Interviewer: The target is FAD assembly factor SdhE.

Target sequence: MVESVLGSDLPPLGQLRWQCRRGMLELDYILIGFLDQHYPELPVEDKHLFVRMLDFEDQLLLDWVMGNVVPSDTNIRRLVGLMQKELKTT

Starting antibody Fv: VH: QVQLVQSGAEVKKPGASVKVSCKASGYTLTFYAIHWVRQAPGQGLEWMGWISPSSGATNYAQKVQGRVTMTADTSTSTAYMDLRSLRSDDTAVYYCARRSPGSDDDVWGQGTTVTVSS VL: DIVMTQTPLSLSVTPGQPASISCKSSQSLQLIYGNNYLYWYLQKPGQPPQLLIYEASNRASGVPDRFSGSGSGTDFTLKISRVEAEDVGIYYCMQDLPLPLTFGQGTKVEIK

Computed backbone of the complex, before any changes:
């Protein structure tokens, strides 16, 4: 998505919180922590990217946030880096 | 051209309130967070908090928690910082800034001088 | 809160000569995957701060290549390979790992 014109396309936070519960201890901690602490501050473009990332499979998301796999997309890499702040602040 | 233009200088007495405006142009206000940073005379920079204009979510620095309210009016593309119960050590230049985490897209307002004196 | 300590607090530099500014954080700014959440700003006289370096070593758009950032963990350096008259001002490091965002005390750079 080159540019989101409408921030109103974003799911409600309650729905996003449900989507962040993947049933994996470390992944849930990082996703929910990111949603609570950093997501509201993101530009709308990055909010949409995060929402799209929640459609990826749990093992891929876990591998990204734990650093086992580096995303090829530079915007996803940047966003994953921000999610990793949750690992530092715990 | 992306631009943040702030309201003019203010002189206040201790115990008063001040509301600084920050008008955005060249982009849609609700797409980015607005940070507020202040700088006392001859001193360094001190972060005060941020607001997400799309949701109204805020995060305030502990030092000003309870005295500050950050708001946004999307119809006028303007963010506001309201600081109450002013003290002499609130004398500073107040900046608004559009800043995205992990990016180089900073845009700063010109600053608003607030002087608190009896 | 993470304390950011800059040295020196003041520099007087002959035009065309290099300058180097150190910034030390009270806690590591480096995440598991190597990113360092350290930023450098320049505040020219009478102006708001402007971003020079993000994430320790990346030049912001439009910043001349005579500016470079390096370092990791708790120790960071901003270098200006050849100082020009327009580089005069106060340089700040800033961390964006936890809130609150915190700045160094500033380093005033002057031309002598």

Designer: Every structure and binding outcome here is predicted from a modeled interface, not measured.

Interviewer: Numbering each chain sequentially, what do heavy-chain A57G and light-chain D96E do?

Designer: The predicted effect is strongly negative. In the starting design, our baseline, heavy-chain A57 grazes target P40, while light-chain D96 forms a salt bridge and a backbone hydrogen bond with target K85. Glutamate keeps the charge but reaches farther, and glycine adds flexibility. The candidate has no reliable pose, so I cannot say which matters.

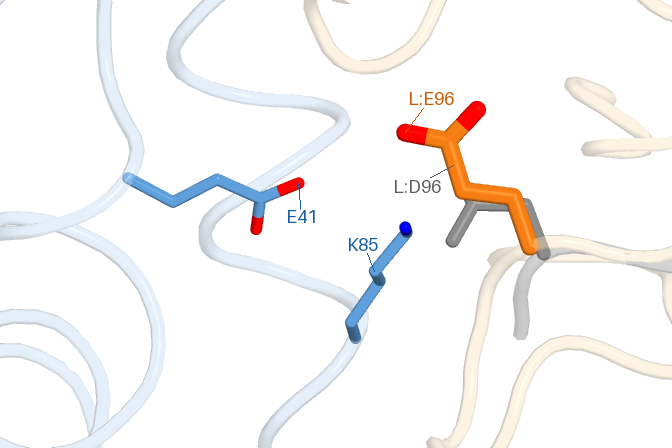
Light-chain D96E overlaid on the baseline pose, with the old side chain gray, the new one orange, and target E41 and K85 blue. Here and below, any dashes link polar atoms that lie close in one sampled model; the text counts only contacts that most of the models share.

Interviewer: What about heavy-chain Y32W with light-chain L97Q?

Designer: They are predicted to weaken binding greatly. Heavy-chain Y32 rests on target P43, and light-chain L97 on target K85 and K88. A larger ring might crowd the proline, and glutamine might suit the lysines' hydrocarbon stems less well, but no dependable structure emerges to check.

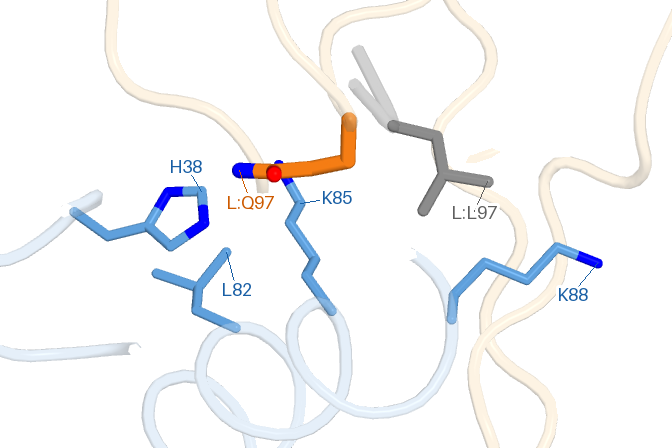
Light-chain L97Q overlaid on the baseline pose, near target K85 and K88.

Interviewer: And heavy-chain R99Y with light-chain Y37K?

Designer: That is computed to be highly unfavorable. Heavy-chain R99 only brushes target E41, whereas light-chain Y37 hydrogen-bonds to the target's G81 backbone and lies against L82 and K85. Lysine there could repel target K85, though the pose is uncertain and neither mutation is isolated.

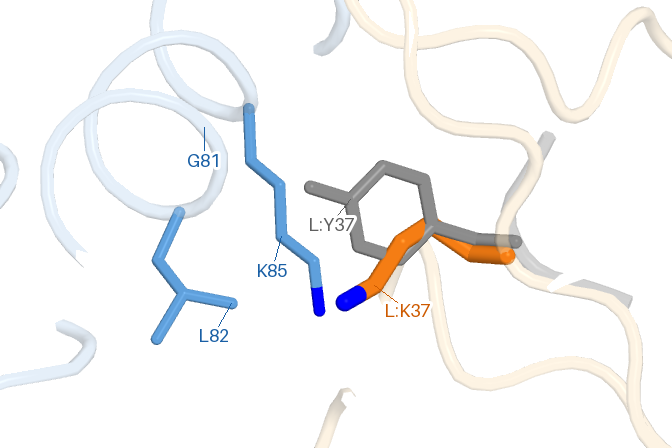
Light-chain Y37K overlaid on the baseline pose, near target G81, L82 and K85.

Interviewer: How do heavy-chain S55E and G102L fare?

Designer: They are predicted to strengthen binding, and both enter the baseline. In CDR-H2, S55 has no lasting contact, but glutamate forms a salt bridge with target K47 and touches L13 and P40. In CDR-H3, G102 hardly reaches the target, but leucine nestles against its L42, D46, R78 and L82, with a backbone hydrogen bond to R78. Both plausibly fill unused space, so either could drive the gain.

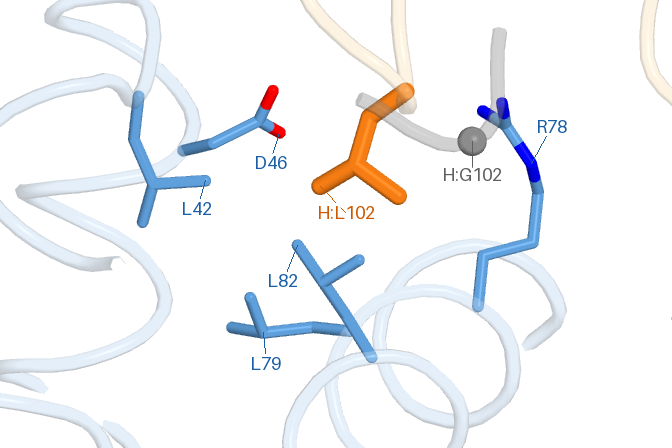
Heavy-chain G102L among target L42, D46, R78 and L82.

Interviewer: What happens with heavy-chain R99Q and light-chain L97E?

Designer: The predicted effect is sharply negative, with no trustworthy pose. Heavy-chain position 99 loses a positive charge near target E41. Light-chain position 97 trades a leucine lying against target K85 and K88 for an acid. That looks complementary, but any benefit fails to carry the pair.

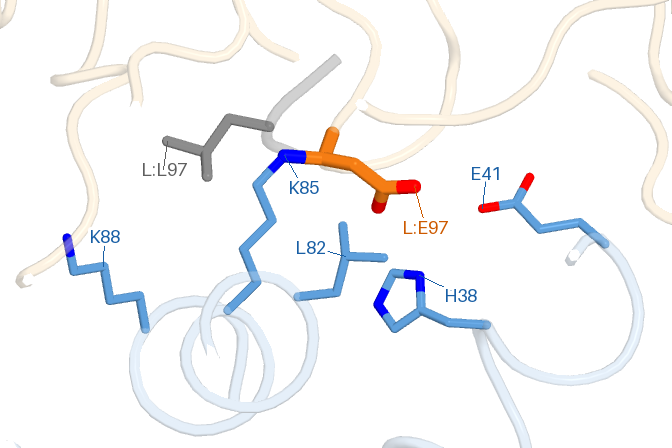
Light-chain L97E with target E41, K85 and K88.

Interviewer: How about heavy-chain F31S with P101L?

Designer: This candidate is computed to be unfavorable. In CDR-H1, serine keeps the backbone hydrogen bond to target V44 but loses phenylalanine's packing against target E3, G7 and V44. In CDR-H3, leucine retains proline's contact with target E41 but not L82. Reduced packing at either site could explain the decline.

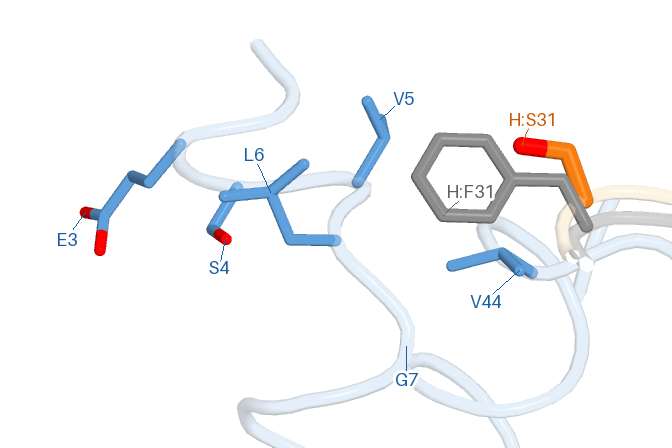
Heavy-chain F31S with target E3, G7 and V44.

Interviewer: And heavy-chain A57D with light-chain D96N?

Designer: They are predicted to weaken binding substantially. Heavy-chain A57 now sits against target P40, an awkward neighbor for a charge. Asparagine at light-chain 96 removes the charge that pairs with target K85 but also lies close to acidic target E41. Without a credible pose, the cause stays open.

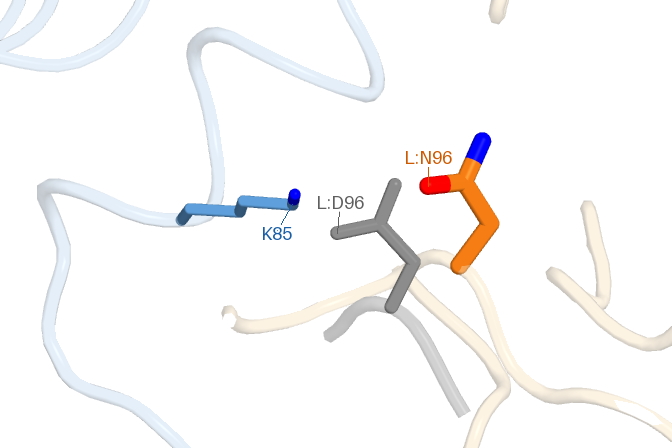
Light-chain D96N with target K85.

Interviewer: What does heavy-chain S52V do alone?

Designer: Its predicted effect is strongly negative. This CDR-H2 serine touches target P40 and hydrogen-bonds to its backbone. Valine has no hydroxyl and adds a branch. Its placement is unresolved, but I infer that the site needs a small, polar side chain.

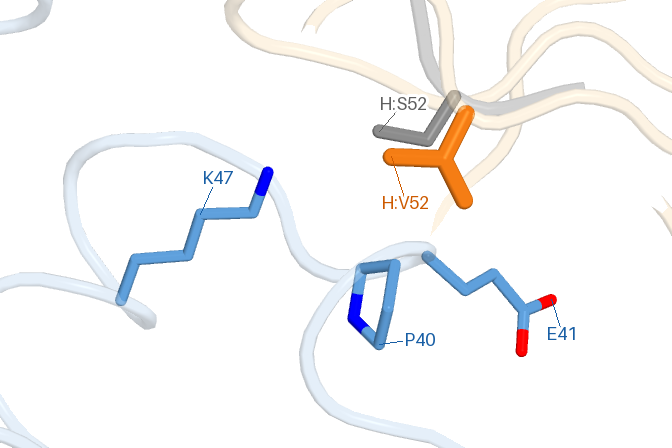
Heavy-chain S52V overlaid on the baseline pose, near target P40, E41 and K47.

Interviewer: What about heavy-chain F31V and E55M?

Designer: Together they are computed to be unfavorable. Valine, like serine, preserves the backbone bond to target V44 without the ring's packing. Methionine touches target L13, Y39, P40 and K47 but cannot form glutamate's salt bridge, and heavy-chain S54 loses its hydrogen bond to target K47. Methionine's broader contact apparently does not cover those losses.

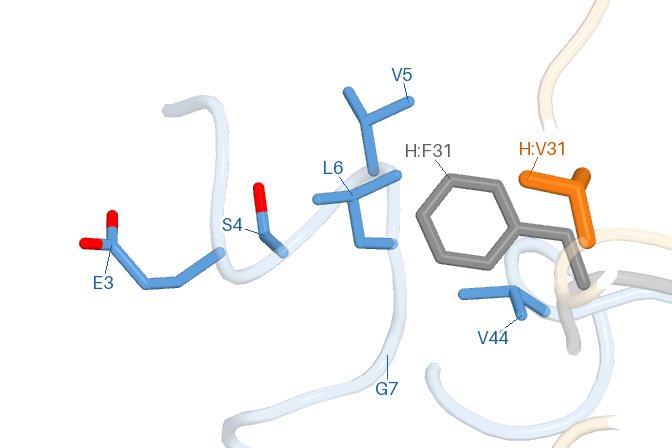
Heavy-chain F31V with target E3, G7 and V44.

Interviewer: And heavy-chain E55F with light-chain Y33I?

Designer: These are predicted to weaken binding greatly, leaving no convincing pose. Light-chain Y33 hydrogen-bonds to the backbones of target W64 and V69 and lies against a patch including P71, R77, V80 and Q84. Isoleucine lacks both ring and hydroxyl, while phenylalanine forfeits the salt bridge to target K47. Either loss could be costly.

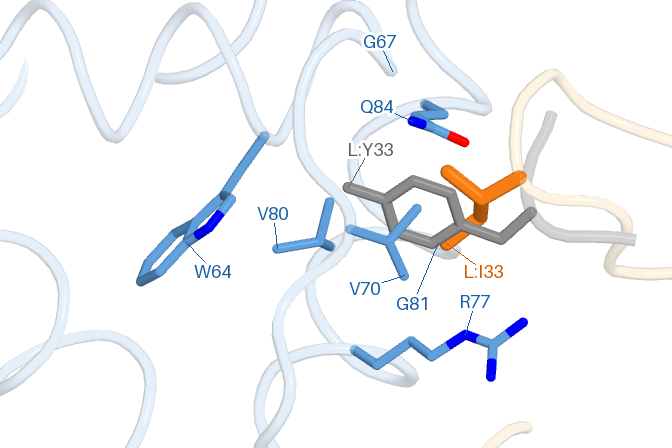
Light-chain Y33I with target W64, R77, V80 and Q84.

Interviewer: How does heavy-chain L102P compare?

Designer: It is computed to be very unfavorable. Proline still touches target R78 and L82 but loses L42, D46 and the backbone hydrogen bond to R78. Neighboring heavy-chain P101 also leaves target L82, suggesting that consecutive prolines constrain the loop badly.

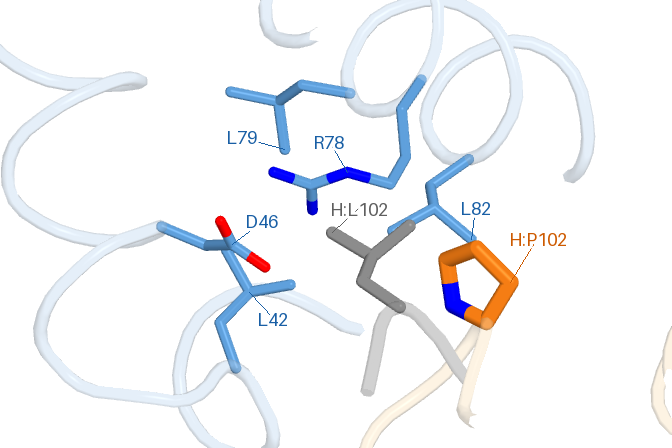
Heavy-chain L102P among target L42, D46, R78 and L82.

Interviewer: What if heavy-chain E55F and P101L are combined?

Designer: The predicted effect is heavily negative. They replace the glutamate paired with target K47 and the proline against target E41 and L82, and the new contacts cannot be placed reliably. Each mutation appears in another unfavorable pair, but neither appears alone.

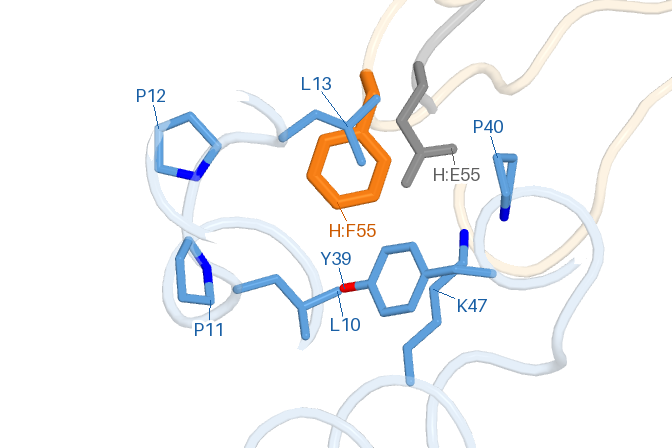
Heavy-chain E55F with target L13, P40 and K47.

Interviewer: What about heavy-chain H35Y?

Designer: It is computed to be favorable and joins the baseline. Histidine and tyrosine both hydrogen-bond to target E41, so the direct contact explains little. Elsewhere, light-chain D96 no longer sits close to that glutamate, and heavy-chain T28 gains a hydrogen bond to target E3. Perhaps the longer tyrosine holds target E41 where it meets less repulsion.

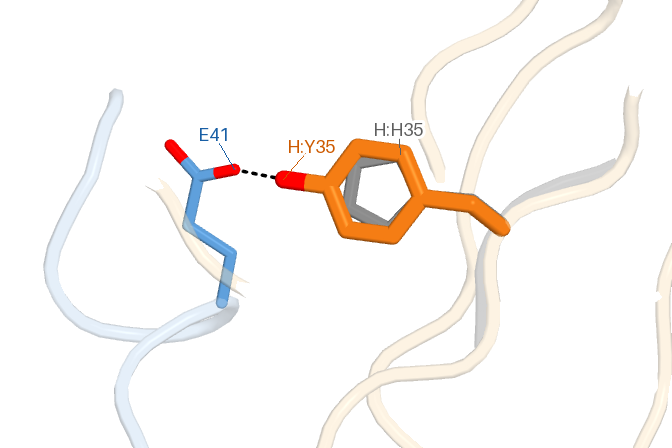
Heavy-chain H35Y with target E41.

Interviewer: And light-chain D96Q?

Designer: Predicted binding is essentially unchanged, so the baseline keeps aspartate. Glutamine gives up the salt bridge and backbone hydrogen bond to target K85, and light-chain Y37 loses its hydrogen bonds to the target backbone. Gains elsewhere, including a bond from heavy-chain S52 to target K47, may compensate. That salt bridge seems dispensable here.

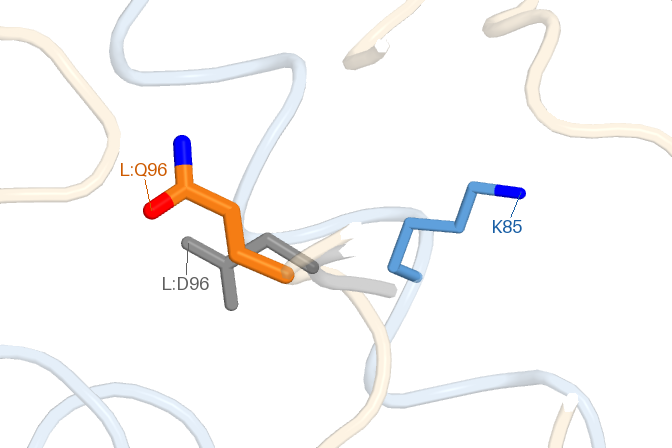
Light-chain D96Q with target K85.

Interviewer: How do heavy-chain P101Y and light-chain E55Y fare?

Designer: They are predicted to weaken binding severely. Light-chain E55, in CDR-L2, forms a salt bridge with target R78 that tyrosine cannot make. A bulky ring replacing heavy-chain P101 could also disturb CDR-H3 near target L82. With no settled pose, both remain possibilities.

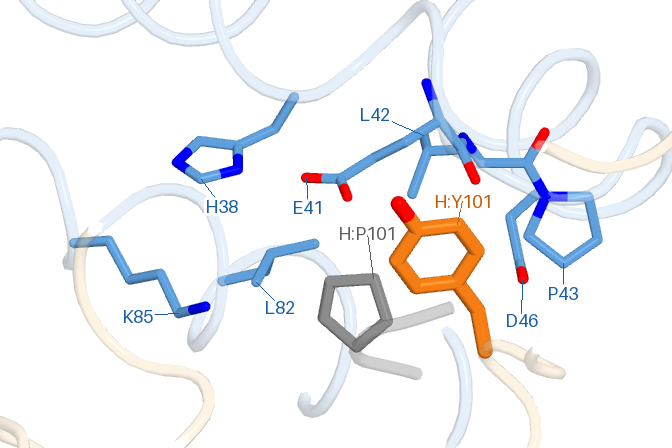
Heavy-chain P101Y overlaid on the baseline pose, near target E41, L42 and L82.

Interviewer: What do light-chain L31N and L101Y do?

Designer: The predicted effect is positive, and both are carried forward. In CDR-L3, L101 has no steady partner, whereas tyrosine touches and hydrogen-bonds to target H38 and E41. In CDR-L1, asparagine exchanges leucine's packing against target Q84, K85 and K88 for a hydrogen bond to the target's G81 backbone. Jointly, the gains appear to outweigh some lost contacts at heavy-chain L102.

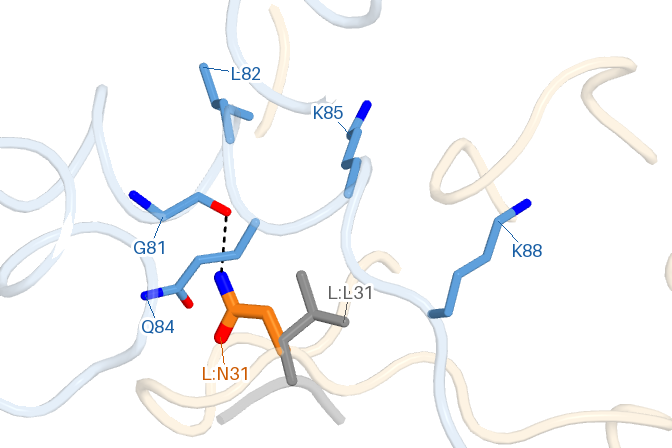
Light-chain L31N with target G81, Q84, K85 and K88.

Interviewer: What about light-chain L97Y?

Designer: It is computed to be about neutral, and leucine stays. Tyrosine keeps the contact with target K85 and adds K88, while heavy-chain L102 regains target D46 and R78. The contacts do not explain why this brings no advantage.

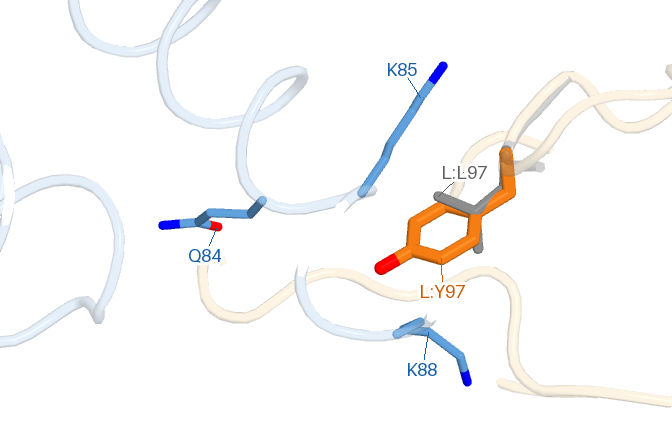
Light-chain L97Y with target Q84, K85 and K88.

Interviewer: And heavy-chain F31M with light-chain L97D?

Designer: Predicted binding stays about level, so neither is kept. Methionine preserves the backbone bond to target V44 but leans on V5 instead of V44. Aspartate still touches target K85 and adds a salt bridge to K88. Both may be tolerated, or their effects may cancel.

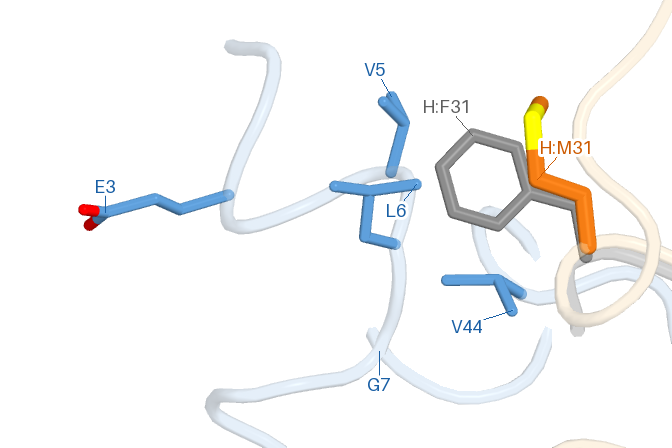
Heavy-chain F31M with target V5 and V44.

Interviewer: Which candidate ranks highest overall?

Designer: The one carrying heavy-chain H35Y, S55E and G102L with light-chain L31N and L101Y. It is predicted to bind far better than the start, with a confidently modeled interface.

Its sequence: VH: QVQLVQSGAEVKKPGASVKVSCKASGYTLTFYAIYWVRQAPGQGLEWMGWISPSEGATNYAQKVQGRVTMTADTSTSTAYMDLRSLRSDDTAVYYCARRSPLSDDDVWGQGTTVTVSS VL: DIVMTQTPLSLSVTPGQPASISCKSSQSLQNIYGNNYLYWYLQKPGQPPQLLIYEASNRASGVPDRFSGSGSGTDFTLKISRVEAEDVGIYYCMQDLPLPYTFGQGTKVEIK

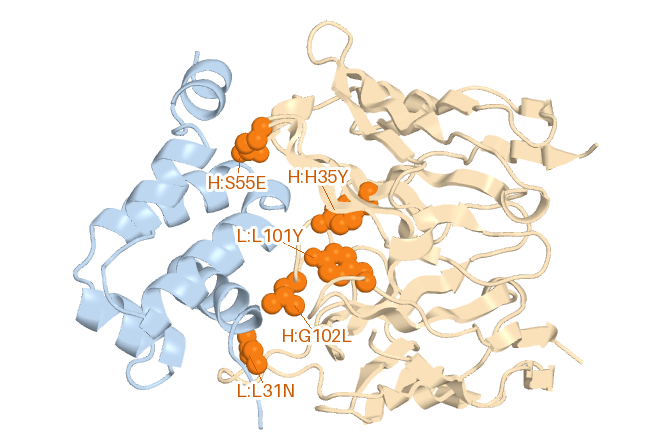
The whole final complex, with the target pale blue, the binder pale orange, and side chains that differ from the start as orange spheres.

Interviewer: So what does this target want from a binder?

Designer: Around target H38 to K47, the predictions favor hydrogen bonds supported by packing. Tyrosines at heavy-chain 35 and light-chain 101 engage target E41, small heavy-chain S52 bonds to the target's P40 backbone, and an acid at heavy-chain 55 pairs with target K47. Aromatic heavy-chain F31, Y32 and W50 cover target V44, P43 and P40.

Along target R77 to K85, they favor tyrosines at light-chain 33 and 37, asparagine at light-chain 31 to meet the target backbone, and nonpolar heavy-chain P101 and L102 against target L82. Light-chain 96 and 97 accept some substitutions without predicted gain.

The clearest things to avoid are valine at heavy-chain 52 and proline at heavy-chain 102. Less certainly, because the mutations come in pairs, the predictions disfavor serine or valine at heavy-chain 31, removing the acid at position 55 of either chain, and replacing heavy-chain R99 or P101 or light-chain Y33 or Y37.